# Editing a minibinder against an Erythrobacter DUF1244 protein

The target was a DUF1244 domain-containing protein from Erythrobacter.

Target sequence: MDTNTDPLDQLPDAVAATAFRRLVRHLRHRHDAQNIDLMGLAGFCRNCLADWIVDGGFDGDKATAREVIHGMPQDEWKATRQTPATPEQLARMEASLARNAKE

Starting binder sequence: MSERKRRILKKAEKRFRRLLKRFKKLGLGDFLSKIERMFERIAREAAGMSASMMENVLELFLDYVEYEAKKRES

This is the structural model for those sequences.
Amino acid sequence: MDTNTDPLDQLPDAVAATAFRRLVRHLRHRHDAQNIDLMGLAGFCRNCLADWIVDGGFDGDKATAREVIHGMPQDEWKATRQTPATPEQLARMEASLARNAKE
Amino acid sequence: MSERKRRILKKAEKRFRRLLKRFKKLGLGDFLSKIERMFERIAREAAGMSASMMENVLELFLDYVEYEAKKRES
Repeated sequence: MDTNTDPLDQLPDAVAATAFRRLVRHLRHRHDAQNIDLMGLAGFCRNCLADWIVDGGFDGDKATAREVIHGMPQDEWKATRQTPATPEQLARMEASLARNAKE
Repeated sequence: MSERKRRILKKAEKRFRRLLKRFKKLGLGDFLSKIERMFERIAREAAGMSASMMENVLELFLDYVEYEAKKRES
């Protein structure tokens, strides 16, 4: 475990929290970047961020964590922001998933 | 596979089987075979990841399948 020497781990919590909130608000703004696009590009999506705040100690259920990240209830997101995935987006996600498993 | 992953897979399989019935009613057997192979492949690949990641990936795939069913029904 190398967390004691990694500069990322030396960031004060308030600095990390400010950056995280800016990231989340930016992703809310960029709703054209679909969760399946993020999965294909980087192997994670907004739902993963929700899972990570739960892992970090968020005092609420999965649905509430997803609402914190997306800025609206999940059903509303799927109805108003999520677009139907294309075969190309799905293929990119599949390829990206294989890369996550290798790590 | 962990107990949590097994529960996630079982839930996803149930939703998937419900969606497959819609394609069978439409006479889309070749497409049905293709999406069955995709489901199996994706679940296998996600088995090496966290339960949360597996669940998120399966949800995105099943949303795609549901869209395809609705598109063809209309």

All structures and binding outcomes here were computational predictions, and none was measured experimentally.

## M49G + S52K

Incorporating M49G + S52K was predicted to boost affinity. On binder helix 3, S52 had rested against target D51. The longer, positive lysine kept that contact and added a salt bridge to target D55. In the preceding loop, glycine gave up methionine's contacts with target L97 and N100. The bridge was a plausible source of the gain, though a more flexible loop might also have helped. Both edits were carried forward, making this design the incumbent, the best so far.

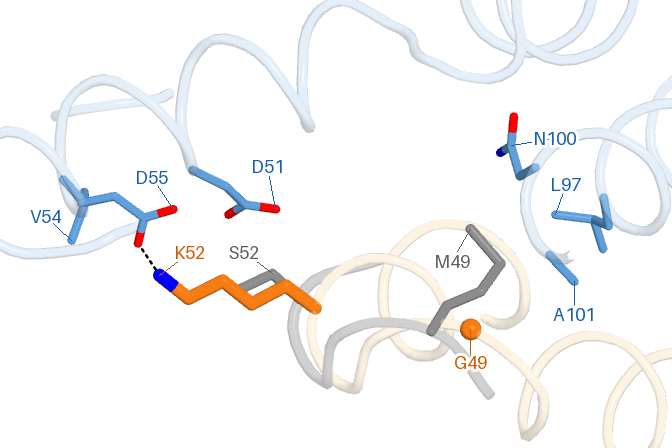
S52K and M49G near target D51, D55, L97 and N100, with old side chains gray, new ones orange and target residues blue. Each close-up shows one of several predicted models, with close polar atoms joined by dashes; the discussion ignores those that don't recur across predictions.

## A46I + Y64N

The A46I + Y64N variant showed far poorer predicted binding than the incumbent. Isoleucine on binder helix 2 firmed up a marginal contact with target L97. On helix 3, Y64 had lain against target A85 and L90; asparagine stayed against A85 and hydrogen-bonded to its backbone but lost L90. A small polar group was probably a poor substitute for a ring on this nonpolar patch, although the bulkier residue 46 could have shared the blame.

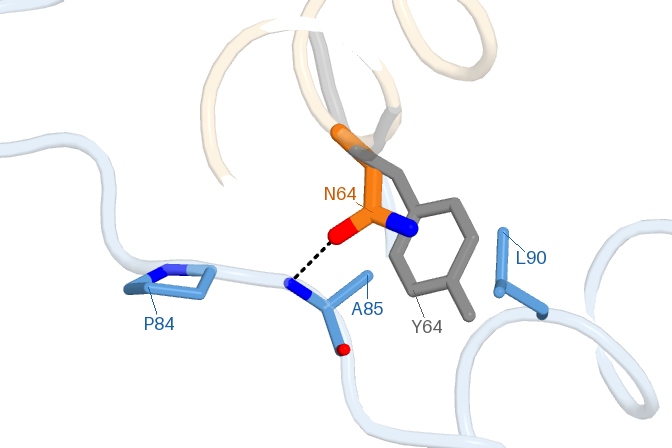
Y64N beside target P84, A85 and L90.

## E45D + E55Y

Swapped into the incumbent, E45D + E55Y left modelled binding about the same, and neither edit was kept. Aspartate on binder helix 2 still placed a negative charge beside target E94. Tyrosine on helix 3 replaced the salt bridge to target K62 with simple side-chain contact, suggesting that this bridge was replaceable.

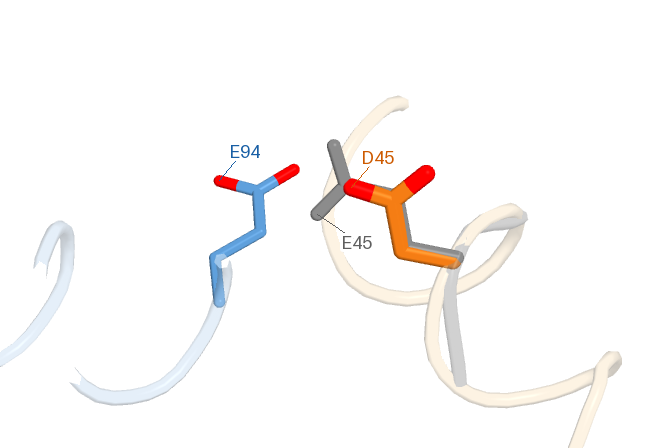
E45D beside target E94.

## I42K + K52V

Incorporating I42K + K52V was expected to reduce affinity sharply. Lysine on binder helix 2 turned a contact with target E94 into a salt bridge. Valine at binder position 52 touched target C48 and D51 but lost the bridge to D55, and the binder's E55 now lay near the like-charged D51. One bridge evidently did not replace the other, perhaps because this acidic patch needed a positive partner.

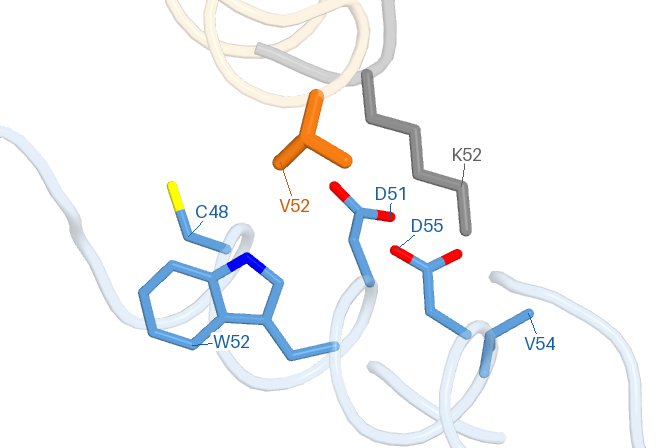
K52V near target C48, D51 and D55.

## N56T + D63N

The N56T + D63N variant bound far more poorly in the model. On binder helix 3, N56 had hydrogen-bonded to target D51 and R66, while D63 had formed a salt bridge with target K78 and a hydrogen bond with Q82. The shorter threonine and the uncharged asparagine only grazed those partners. The binder's E59 also lost its bridge to K78, so the damage spread through a polar network and could not be assigned to one edit.

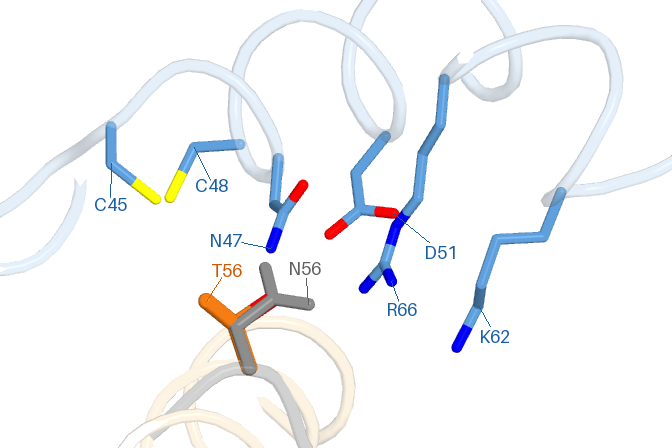
N56T among target N47, D51 and R66.

## A46M + G48Y

Introduced into the incumbent, A46M + G48Y impaired predicted binding. Both edits enlarged residues on binder helix 2. Methionine reached target L97 more fully than alanine had, while tyrosine, like glycine, only brushed target A101. The binder's I42 lost contact with target E94. The added bulk may have shifted the helix, but the contacts did not clearly explain the decline.

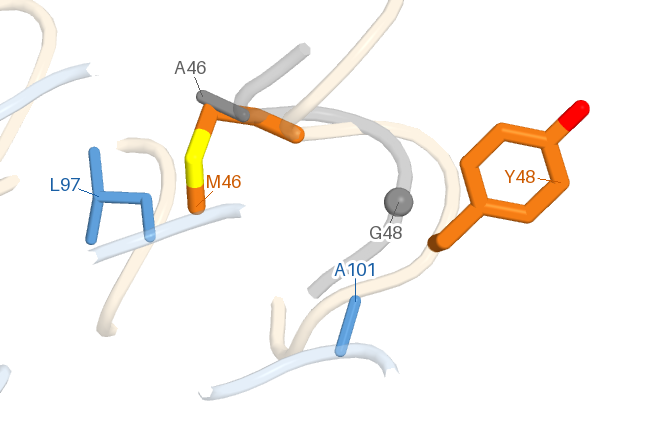
A46M and G48Y near target L97 and A101.

## M38V + E59Y

Incorporating M38V + E59Y was predicted to reduce affinity greatly. Valine on binder helix 2 gave up only a faint contact with target L90. On helix 3, E59 had bridged both R66 and K78 of the target, whereas tyrosine found no stable partner. The binder's D63 also lost its hydrogen bond to target Q82. Removing an acid from between two positive residues was the likelier cause.

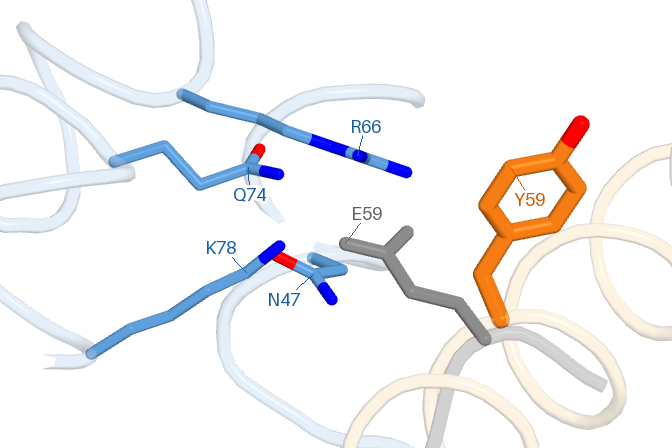
E59Y near target R66 and K78.

## L60V + D63W

The L60V + D63W variant showed far poorer computed binding, and the model could not place it reliably on the target. The binder's L60 had touched target N35 and M93, and its D63 had held target K78 and Q82. Shortening one side chain and replacing the other with a large neutral ring could each have disrupted the fit, but the new contacts were too uncertain to interpret.

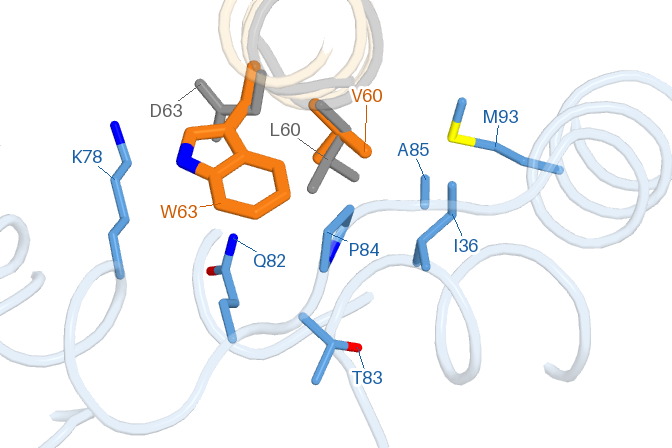
L60V and D63W with target I36, K78, Q82 and M93.

## R41N + L60M

Swapped into the incumbent, R41N + L60M did not appreciably alter predicted binding, and the incumbent stayed. Flexible methionine at binder position 60 kept target N35 and M93 and also reached I36 and M39. Asparagine on helix 2 lost arginine's salt bridge to target E94, and the binder's D63 lost its bond to target Q82. Gains and losses may have cancelled, or each may have mattered little.

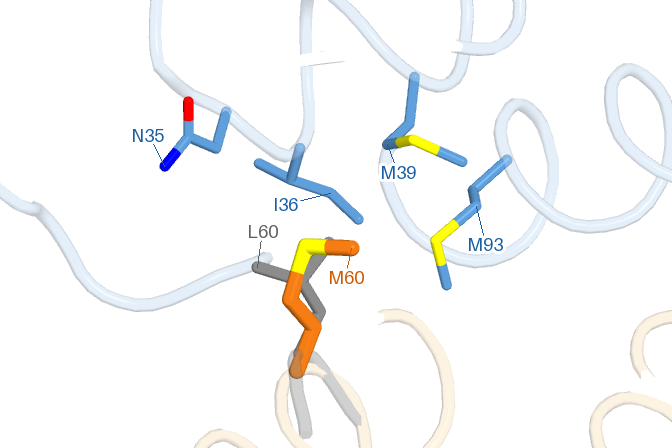
L60M among target N35, I36, M39 and M93.

## K52I + D63T

Incorporating K52I + D63T was expected to lower affinity substantially. Isoleucine still touched target D51 but could not form a salt bridge with D55, and threonine retained only weak contact with target K78 and Q82. Binder helix 3 thus lost charge pairs at two separate points, which probably explained the drop.

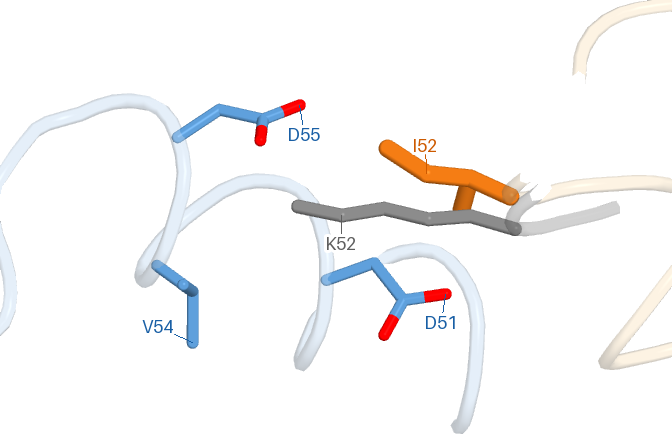
K52I beside target D51 and D55.

## K52Y + D63Q

The K52Y + D63Q variant also showed much poorer modelled binding. Tyrosine lay against target D51 without the bridge to D55. Glutamine preserved the hydrogen bond to target Q82 but lost the bridge to K78. Keeping a surface contact and a hydrogen bond was not enough, which suggested that at least one of the two charges mattered.

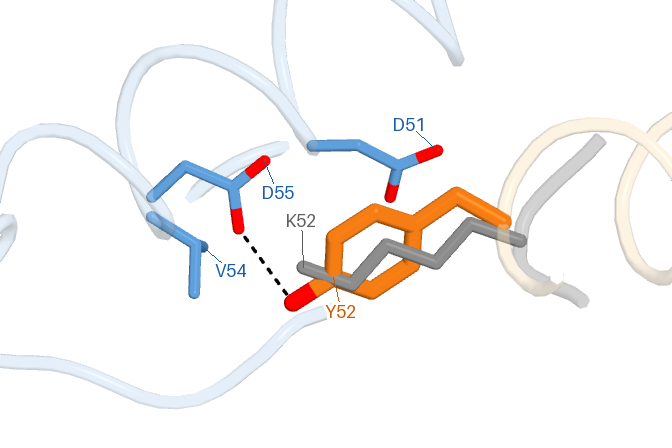
K52Y beside target D51 and D55.

## E45Q + L60E

Placed in the incumbent, E45Q + L60E left predicted binding roughly unchanged and was not retained. Glutamine at binder position 45 removed the like-charge pairing with target E94 and made only light contacts. Glutamate at position 60 lost target N35 but lay against I36 and M93, presumably through its methylene groups. Like leucine and methionine, it had enough length to reach this patch.

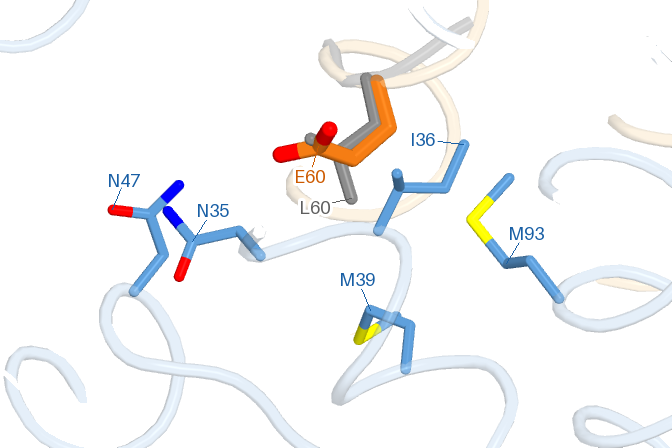
L60E near target N35, I36 and M93.

## E45R + M53L

Incorporating E45R + M53L was predicted to make little difference to affinity, so the incumbent stood. Arginine converted the binder's charge repulsion with target E94 into a salt bridge. Leucine on helix 3 kept methionine's contact with target M39 but lost C48. Unless that loss masked a gain, pairing position 45 with E94 was worth little.

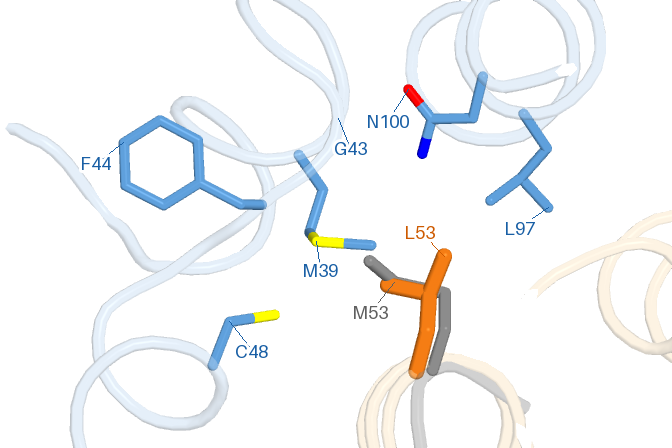
M53L near target M39 and C48.

## V57I + Y67R

The V57I + Y67R variant showed essentially unchanged computed binding and was set aside. On binder helix 3, isoleucine added target M39 to valine's contacts with M93 and L97. Arginine stayed against target P84, as tyrosine had, and hydrogen-bonded to the backbone of K78 and Q82. The extra contacts brought no clear benefit, possibly because fixing a flexible, solvated arginine in place carried a cost.

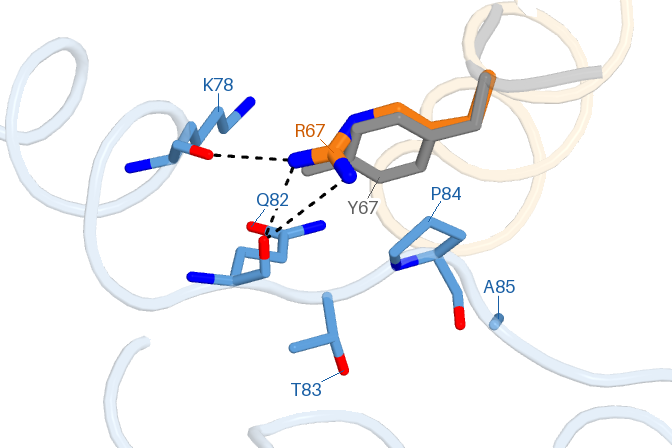
Y67R near target K78, Q82 and P84.

## I8V + G48K

Swapped into the incumbent, I8V + G48K boosted predicted binding, and this design became the new incumbent. Position 8, on binder helix 1, had no lasting target contact before or after. Lysine on helix 2 settled against target A101, which glycine had only skimmed. The binder's E45 left its like-charge pairing with target E94, touched L97 and hydrogen-bonded to the backbone of A98, although binder I42 and L60 lost their hold on target E94 and M93, respectively. Lysine favors helices more than glycine does and may have reseated helix 2, but its effect was not separated from that of I8V.

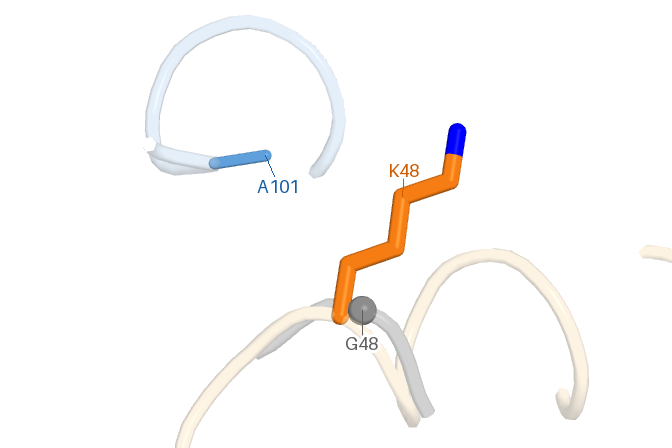
G48K beside target A101.

## I42V + L60A

Incorporating I42V + L60A into the new incumbent was expected to reduce affinity steeply. Valine at binder position 42 made firmer contact with target E94 than isoleucine had. Alanine at position 60 lost target N35 and I36 and scarcely reached M93, while the binder's F61 lost target L90. A gap left by the short side chain was the likely problem, consistent with the earlier design carrying valine there.

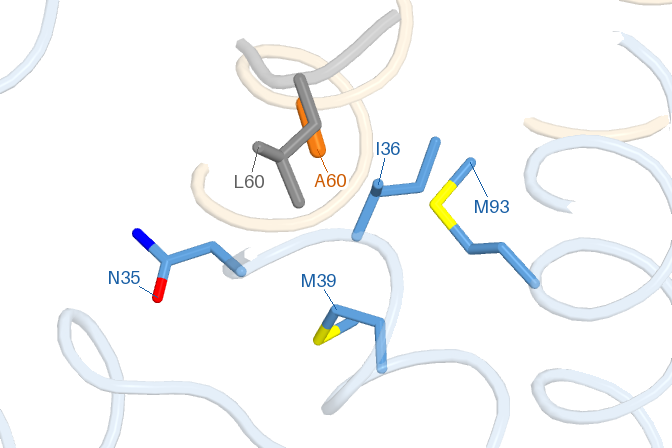
L60A near target N35, I36 and M93.

## E55K + D63V

The E55K + D63V variant showed far weaker predicted binding. Lysine at binder position 55 replaced the salt bridge to target K62 with a like-charge pairing. Valine at position 63 lost the bridge to target K78 and the hydrogen bond to Q82. Either edit could have hurt, but every design that removed D63 had now fared much worse, always alongside a second edit.

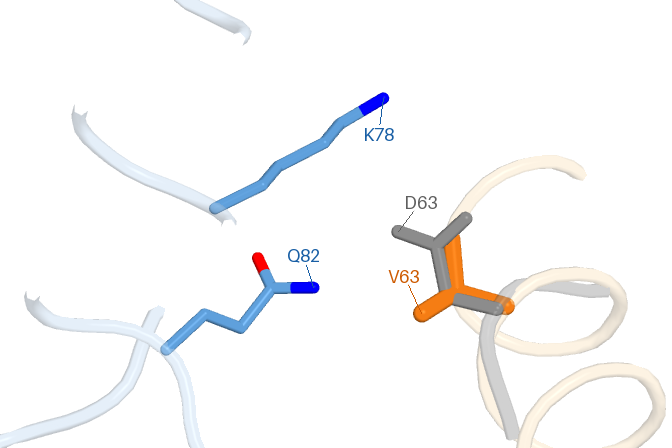
D63V near target K78 and Q82.

## The final design

The best design carried I8V + G48K + M49G + S52K. Its predicted binding was far better than that of the start, and its interface was modelled with confidence.

Final binder sequence: MSERKRRVLKKAEKRFRRLLKRFKKLGLGDFLSKIERMFERIAREAAKGSAKMMENVLELFLDYVEYEAKKRES

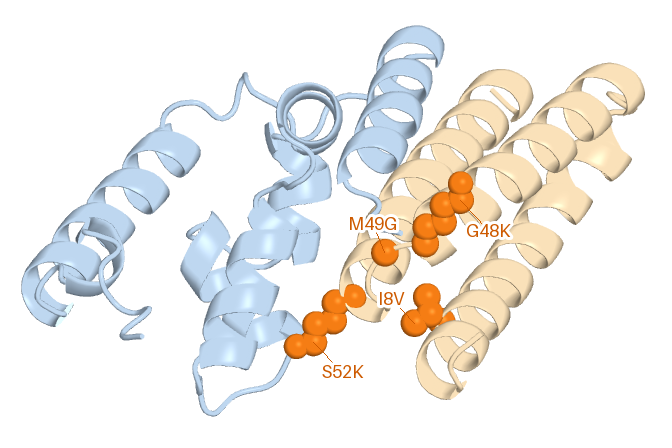
The final complex, with the target pale blue, the binder pale orange and side chains that differ from the start as orange spheres.

## What the target wanted

Because edits came in pairs, preferences at single positions remained inferences. The predictions favored complementary polar groups along binder helix 3: lysine at 52 for target D55, asparagine at 56 for D51 and R66, glutamate at 59 for R66 and K78, and aspartate at 63 for K78 and Q82.

They also favored a long side chain at binder position 60, where leucine, methionine and glutamate all served, and tyrosine at 64 against target A85 and L90. Nonpolar binder residues at 53, 57 and 61 covered target M39, M93, L97 and L90. Near target A101, the preferred binder had lysine at 48 followed by glycine, while positions 41, 45 and 67 appeared tolerant of change.

The predictions argued against removing the binder's charges at 52, 59 or 63, shortening 56, 60 or 64, enlarging A46, or setting a positive residue at 55 opposite target K62.